The target, an NLI interacting factor-like phosphatase from Micromonosporaceae: MTALPPIWLLDVDGVLNVTSPAWGGVPDRHQVWSAADSYAYRFCWAPGLIDRIHDLHRDGVVEVVWCTTWCAEADLLERLWALPALRRAFTAPFRDAEASAAKLAAARQVLADGRRLVWTDDLEVPTGGPVYDELTAHGRALLIRPATSHGLRRRHLNEIEIFARNPSTGDA

The starting design, a minibinder of 64 residues: MSEEEREIEEDIENNPVFRRLMERARETGEISEEAVISRIRKPRSLGLKARREYIRGLKRALNQ

The predicted pose of the binder on its target:
Amino acid sequence: MTALPPIWLLDVDGVLNVTSPAWGGVPDRHQVWSAADSYAYRFCWAPGLIDRIHDLHRDGVVEVVWCTTWCAEADLLERLWALPALRRAFTAPFRDAEASAAKLAAARQVLADGRRLVWTDDLEVPTGGPVYDELTAHGRALLIRPATSHGLRRRHLNEIEIFARNPSTGDA
Amino acid sequence: MSEEEREIEEDIENNPVFRRLMERARETGEISEEAVISRIRKPRSLGLKARREYIRGLKRALNQ
């Protein structure tokens, strides 16, 4: 039997949409209208980063799942970035504390379902302590907390690909 | 006109939350137009997640 790819819980703000992308190349910019907020947010991102994520998902190396307060409106981002329809970790539009709890619950649920976890979030990913120890205890999770202003870098995507391509019989 | 000034004008034109704040300032005088401009500038200095929360907070306040 072929091992399933890791679930990659993917945040947007501070991860993909950033003020100073550190990927390289010329950043793209666009205003994104949120009907829920009745507001046009200025997005800035690295198109090469989006393309690399799309390739990893399309090739079955990872299964990307939105884990973001944008979940209820992620169709806007899928159109903007020419991504396929991706699963959402949650659909409620939220309040701050509820969003943080929902993201952690999603991370725990991935592991509880027997899947390996990749979790990229500039604020919610633990960097140490009991929650970090819990999530990483059995080598089944890769936790990445990029700098909010820069988001994901090439080195992060390299780490993700190496982790994803080395399942070691689903137990690594 | 600076790029910031252009973006502020664009933000007022495109965003109902800022239009309503400016209208309230002009109609009631409870806050100045300069104070509204300061609120429009504020998101530019915030991190991206704080920006969303700030905008949502302004909408909640206007609806009360």

The site combined an aromatic strand surface, around target W33, Y39 and Y41, with acidic loops carrying target D11, D13 and D122. At the start, binder residues 15 to 18 lay against the strand surface. The binder's fourth helix ran past the acidic loops and target D37, T69 and W70, while its first helix met target R42.

None of these binders was made or assayed, so every structure and every effect on binding is a prediction.

## Variant 1: D11→V

The D11→V variant was predicted to be a weaker binder than the starting design. Binder D11, in the first helix, had formed a salt bridge with target R42. Valine cannot pair with a charge, which may explain the loss, but the variant could not be placed reliably on the target. The starting sequence remained the working design.

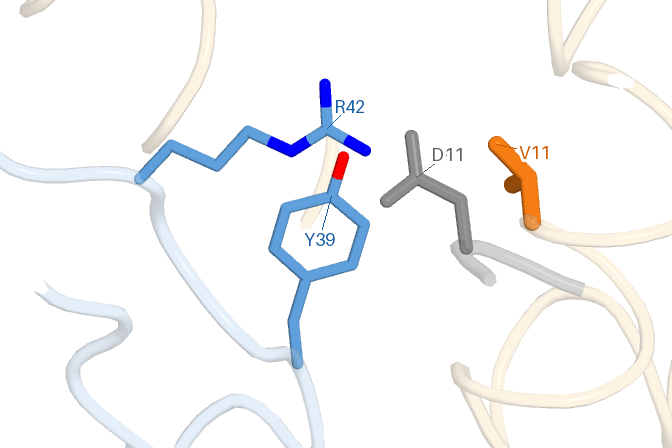
Binder D11→V near target Y39 and R42, with the old side chain gray, the new one orange and target residues blue. Throughout, dashed lines are the polar contacts of just the one model drawn; a bond that most other predictions lack is treated as absent in the text.

## Variant 2: N15→Q + P43→A

For predicted binding to the target, N15→Q + P43→A was beneficial. Binder N15, in a loop, had rested on target Y39 and hydrogen-bonded to the backbone of target A40. The longer glutamine kept both contacts and also packed against A40, although binder E7 and E10 let go of target R42. Position 43, in the binder's third helix, made no lasting contact as either residue. Glutamine's reach was a plausible cause, but this pair could not establish it. Both mutations entered the working design.

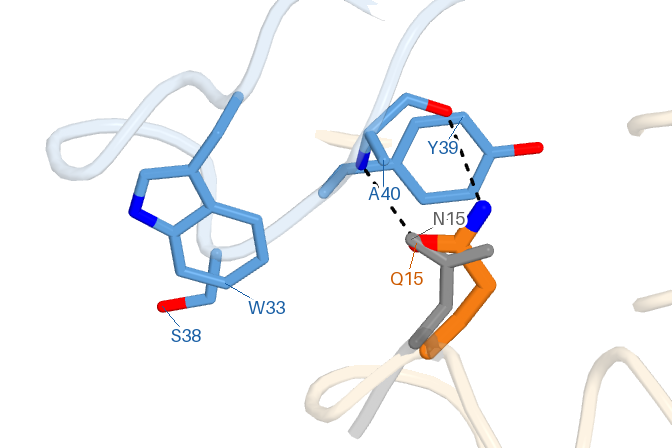
Binder N15→Q beside target W33, S38, Y39 and A40.

## Variant 3: K49→Y + K59→Q

With K49→Y + K59→Q in place, the target was predicted to be engaged less well than by the working design. In the fourth helix, binder K49 had formed salt bridges with target D11, D121 and D122, whereas tyrosine kept only the packing against target L123. Binder Q59 exchanged lysine's contacts along target A35 to S38 for a hydrogen bond to the D37 backbone. Removing a positive charge from the acidic cluster probably hurt, though neither mutation was tried alone.

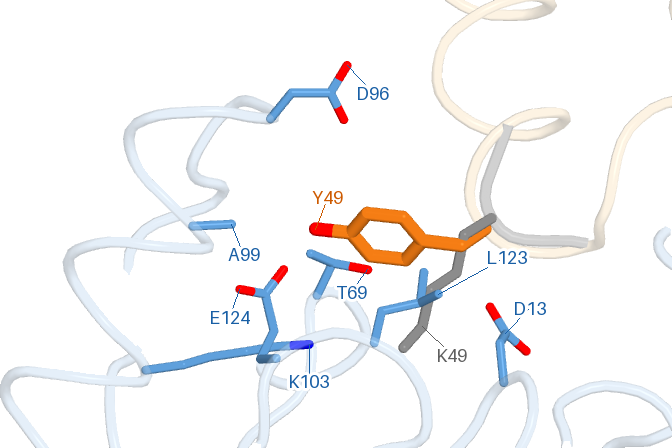
Binder K49→Y among target residues including D13, K103 and L123.

## Variant 4: R52→K + R56→L

The R52→K + R56→L variant was modelled as a far weaker binder than the working design. Both binder arginines had paired with target D37. R52 had also hydrogen-bonded to target T69 and lain against Y41 and W70, while R56 had bonded to the backbone of target P93. No dependable binding arrangement emerged for the variant. Lysine keeps the charge, but neither replacement has arginine's flat, hydrogen-bonding guanidinium group, a possible reason for the decline.

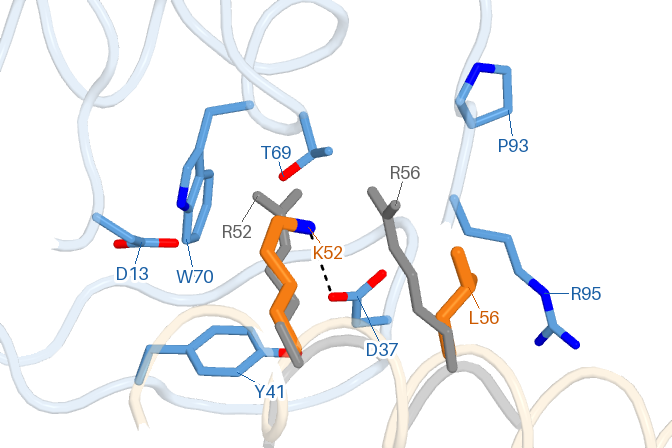
Binder R52→K + R56→L with target D37, Y41, T69, W70 and P93.

## Variant 5: L48→N + E53→L

For computed binding, L48→N + E53→L was very harmful. Binder L48 had made a hydrophobic contact with target V18, and binder E53 had sat against the similarly charged target D96. Any relief of that repulsion may have been outweighed by making position 48 polar, but the modelled complex was too uncertain to show what either new residue did.

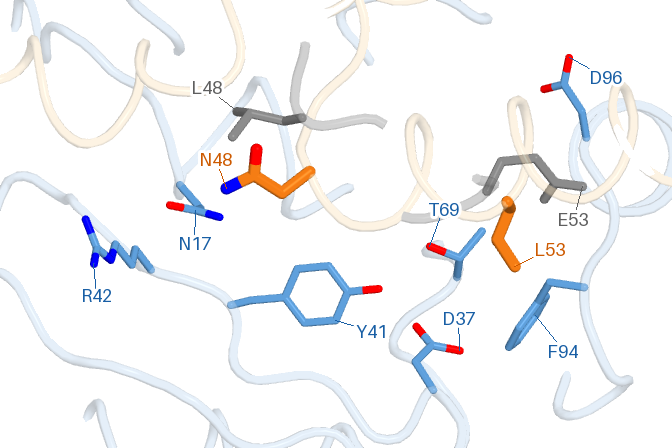
Binder L48→N + E53→L with target residues including N17, F94 and D96.

## Variant 6: E53→H + I55→Y

With E53→H + I55→Y in place, predicted engagement was far worse than with the working design. Binder H53 lost glutamate's contact with target D96. Binder I55 had leaned on target Y39; tyrosine kept that contact, added a hydrogen bond to it and reached target Y41. Binder E10 also regained its salt bridge with target R42. These contacts did not readily explain so large a loss.

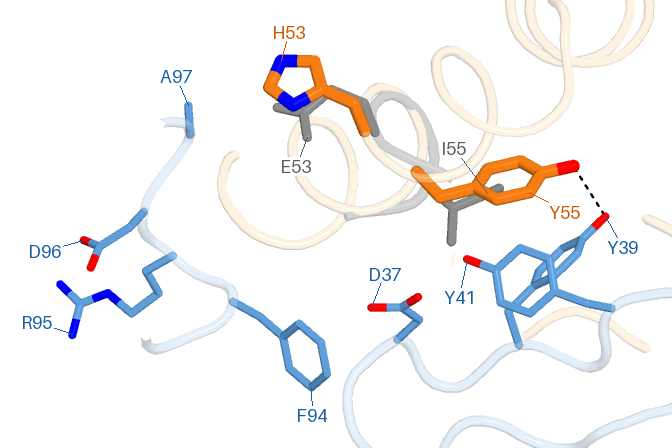
Binder E53→H + I55→Y near target Y39, Y41, R95 and D96.

## Variant 7: P16→V + L48→E

The P16→V + L48→E variant was expected to bind far more weakly than the working design. Binder P16, at the start of the second helix, had nestled against target W33 and S38, and binder L48 against target V18. The variant's position on the target was unresolved. Losing proline's rigid ring could have been costly, as could bringing a glutamate near the target's acidic loops.

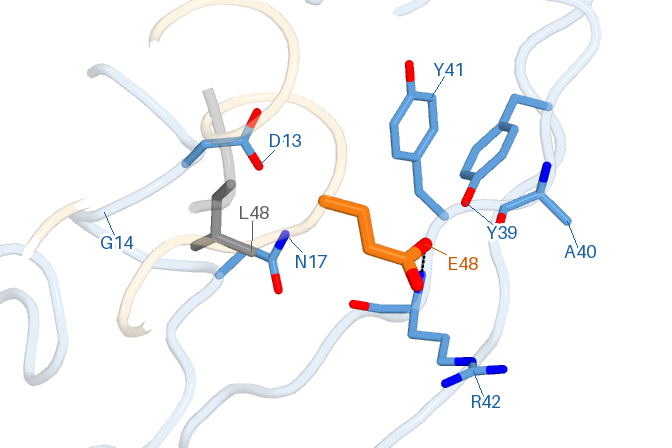
Binder L48→E near target D13, G14, N17 and Y41.

## Variant 8: I12→L

For modelled binding, I12→L was strongly detrimental. Binder I12, in the first helix, had no persistent contact with the target, yet the leucine variant could not be positioned with confidence. The contacts offered no explanation. One possibility is that isoleucine's shape supported the binder's own fold.

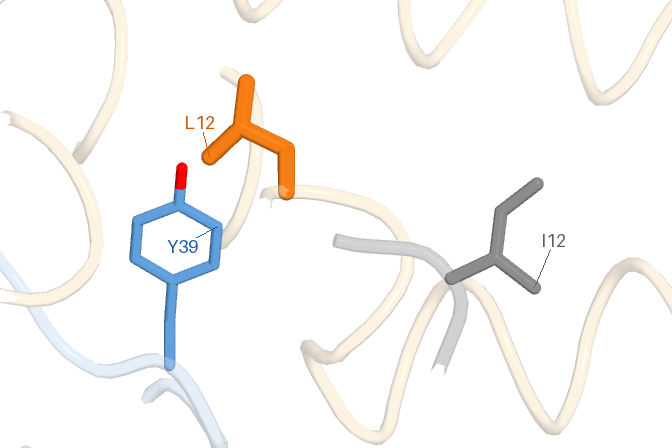
Binder I12→L, overlaid on the earlier design's pose, with target Y39.

## Variant 9: Q15→S + R52→L

With Q15→S + R52→L in place, the target was predicted to be held far less well than by the working design. No reliable complex emerged. Serine may have been too short to cover target Y39 and A40 as binder Q15 had. Leucine could supply neither binder R52's salt bridge to target D37 nor its hydrogen bonds to target T69.

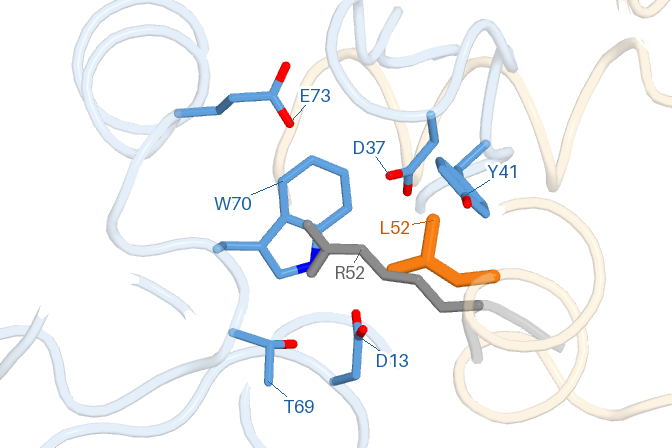
Binder R52→L, overlaid on the earlier design's pose, with target D37, Y41, T69 and W70.

## Variant 10: Q15→M + R52→N

The Q15→M + R52→N variant was computed to be a much weaker binder than the working design. Methionine removed the binder's amide beside target A40, and asparagine put a short, neutral side chain where arginine had spanned target D37, Y41, T69 and W70. The new contacts could not be determined, and either mutation might have contributed.

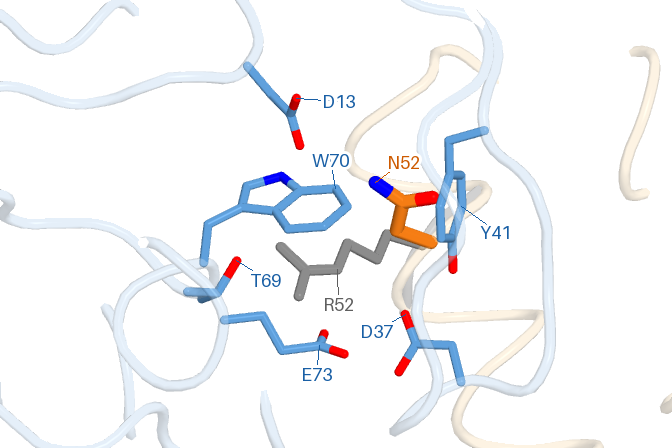
Binder R52→N, superimposed on the earlier design's pose, with target D37, Y41, T69 and W70.

## Variant 11: R52→A

For predicted binding, R52→A was severely harmful. Alanine removed the binder side chain that had paired with target D37, bonded to T69 and packed against Y41 and W70, and the variant had no well-defined placement. This single mutation isolated the importance of R52, and suggested that its loss could have sufficed to weaken the earlier pairs that replaced it.

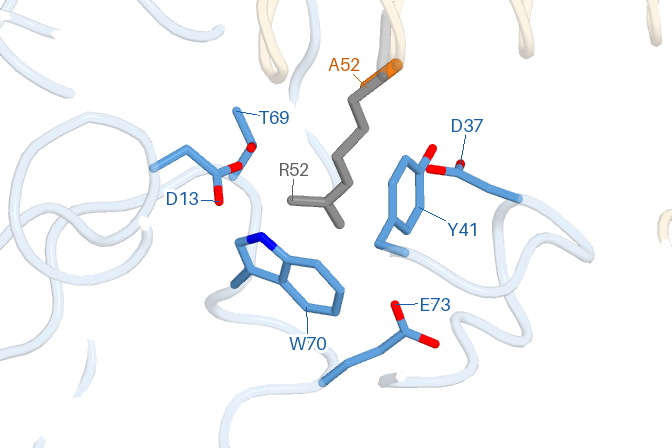
Binder R52→A facing target D13, D37, Y41, T69 and W70.

## Variant 12: K59→A

With K59→A in place, the target was predicted to be engaged far better than by the working design. Binder K59 had hydrogen-bonded to target S38 and the backbone of A35 and A36; alanine simply rested against target D37. Elsewhere, binder R52 switched its salt bridge from target D37 to D13, and binder L48 gained contact with target N17. Binder K49 packed against target D122, giving up both a salt bridge with target D121 and its proximity to the positive target K103.

The small, helix-favoring alanine may have let the fourth helix seat better, at the price of lysine's hydrogen bonds. K59→A joined N15→Q + P43→A in the working design.

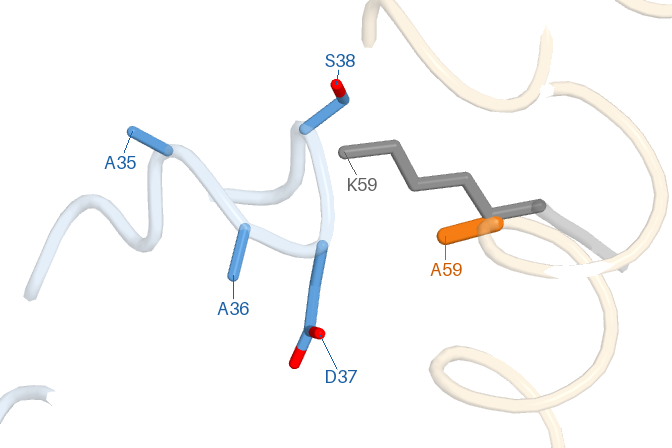
Binder K59→A beside target A35, A36, D37 and S38.

## Variant 13: I55→R

The I55→R variant was predicted to be a far weaker binder than the new working design. Binder I55 had by now packed against both target Y39 and Y41, whereas the arginine variant found no convincing fit. A long, charged side chain probably suited this spot poorly. Together with the earlier tyrosine variant, this hinted at limited room.

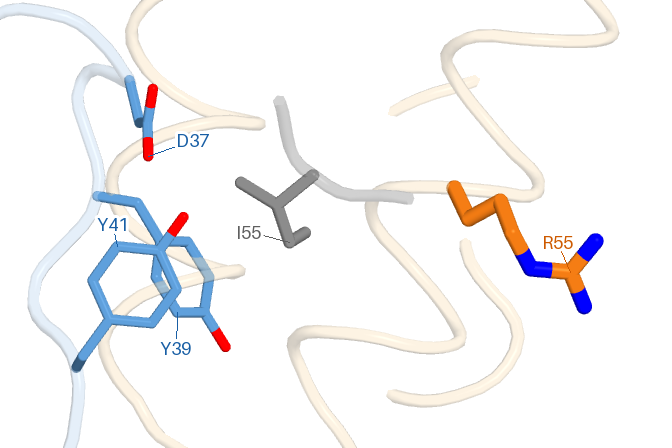
Binder I55→R, overlaid on the earlier design's pose, with target D37, Y39 and Y41.

## Variant 14: Q15→M

For computed binding, Q15→M was harmful. Binder M15 still lay against target Y39 and A40, but the hydrogen bond to the A40 backbone was gone. Since methionine is of similar length, the comparison suggested that glutamine's amide contributed something that packing could not replace.

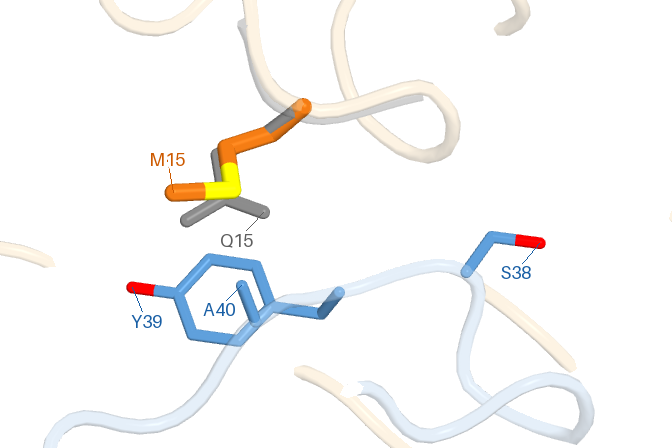
Binder Q15→M against target S38, Y39 and A40.

## Variant 15: I55→V + R60→P

With I55→V + R60→P in place, modelled engagement fell far below that of the working design. Valine shortened the binder side chain that had met target Y39 and Y41. Proline removed binder R60's positive charge near target R95, but it lacks a backbone amide hydrogen and may have disrupted the fourth helix. The bound arrangement was uncertain, and the two effects could not be separated.

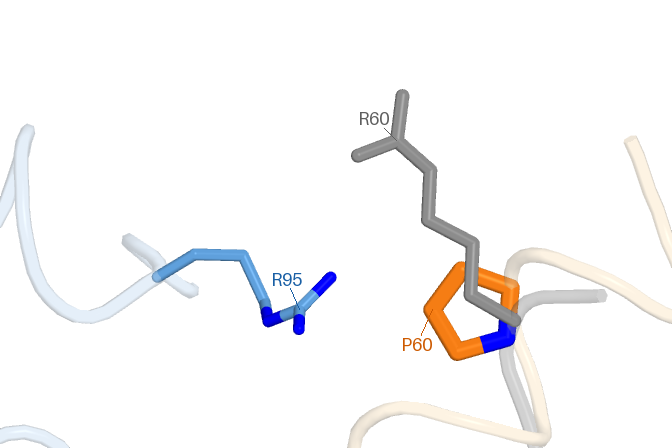
Binder R60→P, superimposed on the earlier design's pose, with target R95.

## Variant 16: R56→F

The R56→F variant was expected to be a much weaker binder than the working design. Binder F56 touched target D37 and R95, but lost arginine's hydrogen bonds to the backbone of target P93 and F94. Binder L48 also left target D13 and N17, and binder K49 returned toward target K103 and D121. Those backbone bonds may therefore have helped to position the whole helix.

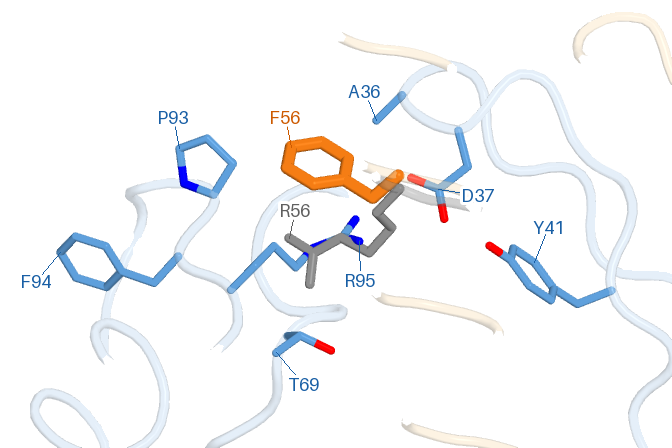
Binder R56→F near target D37, P93, F94 and R95.

## Variant 17: I12→L + L48→P

For predicted binding, I12→L + L48→P was very damaging. Binder L48 had covered target D13, N17 and V18, while proline reached only V18. Binder R52 shifted its salt bridge from target D13 back to D37, and binder position 12 still made no regular contact. Because I12→L alone had been very harmful in the previous working design, the loss could not be assigned to proline.

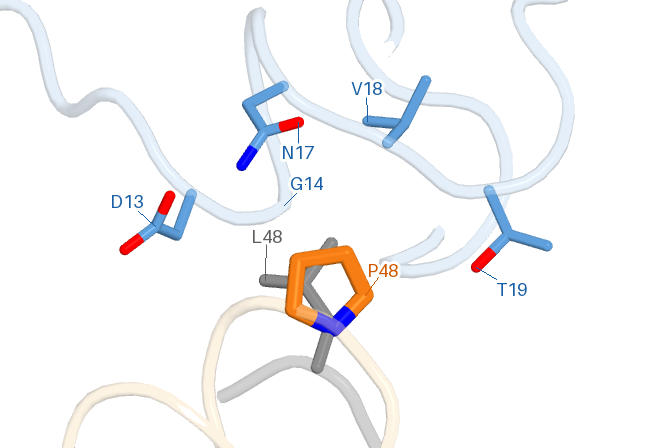
Binder L48→P beside target D13, G14, N17, V18 and T19.

## Variant 18: Q15→N

With Q15→N in place, the target was predicted to be engaged less well than by the working design. Binder N15 kept the hydrogen bond to target A40 but no longer packed against it. Binder E53 also traded its packing on target R95 and D96 for a backbone hydrogen bond with R95. Since binder A43 stayed in place, this reversal supported a benefit from glutamine itself, probably through its extra reach.

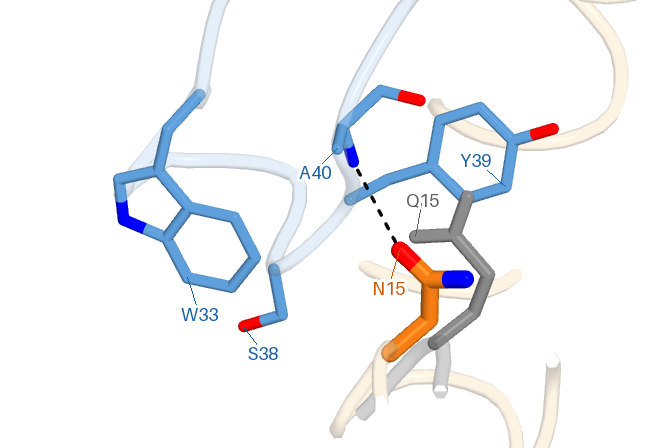
Binder Q15→N beside target W33, S38, Y39 and A40.

## The final design and what the target wants

The best design was variant 12, carrying N15→Q + P43→A + K59→A. It was predicted to bind far better than the start, with a confidently modelled interface.

Its sequence: MSEEEREIEEDIENQPVFRRLMERARETGEISEEAVISRIRKARSLGLKARREYIRGLARALNQ

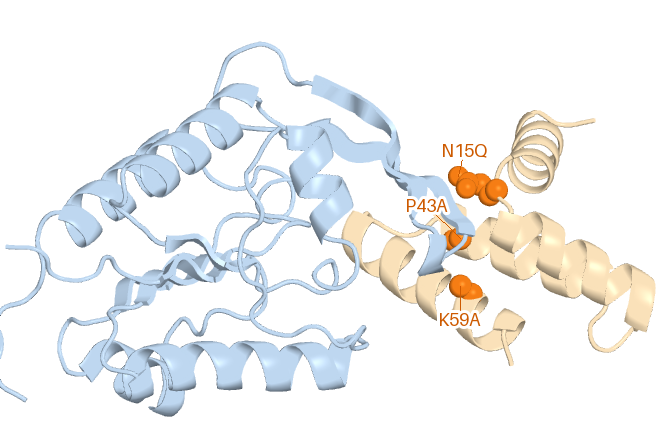
The whole final complex, with the target pale blue, the binder pale orange and side chains that differ from the start as orange spheres.

The predictions favored a fourth helix that offered positive, hydrogen-bonding side chains to the target's loops. The clearest cases were binder R52, against target D13, Y41, T69 and W70, and binder R56, bonded to the backbone of target P93 and F94. Binder K49, paired with target D11 and D122, and the hydrophobic binder L48 also appeared useful, although both were changed only alongside other mutations. On the same helix, the models preferred a compact hydrophobic isoleucine at 55 and a small alanine at 59.

Against the target's strand surface, the predictions favored glutamine at binder position 15, which combined packing with a hydrogen bond to the target backbone. Beside it, binder P16, V17 and F18 covered target W33, S38 and Y39. The predictions argued against replacing binder R52 or R56, putting bulky residues at 55, or exchanging binder D11 for valine or I12 for leucine, and less directly against proline in the fourth helix. Positive charge was favored only in particular places: at binder positions 55 and 59, smaller neutral side chains gave better predicted binding.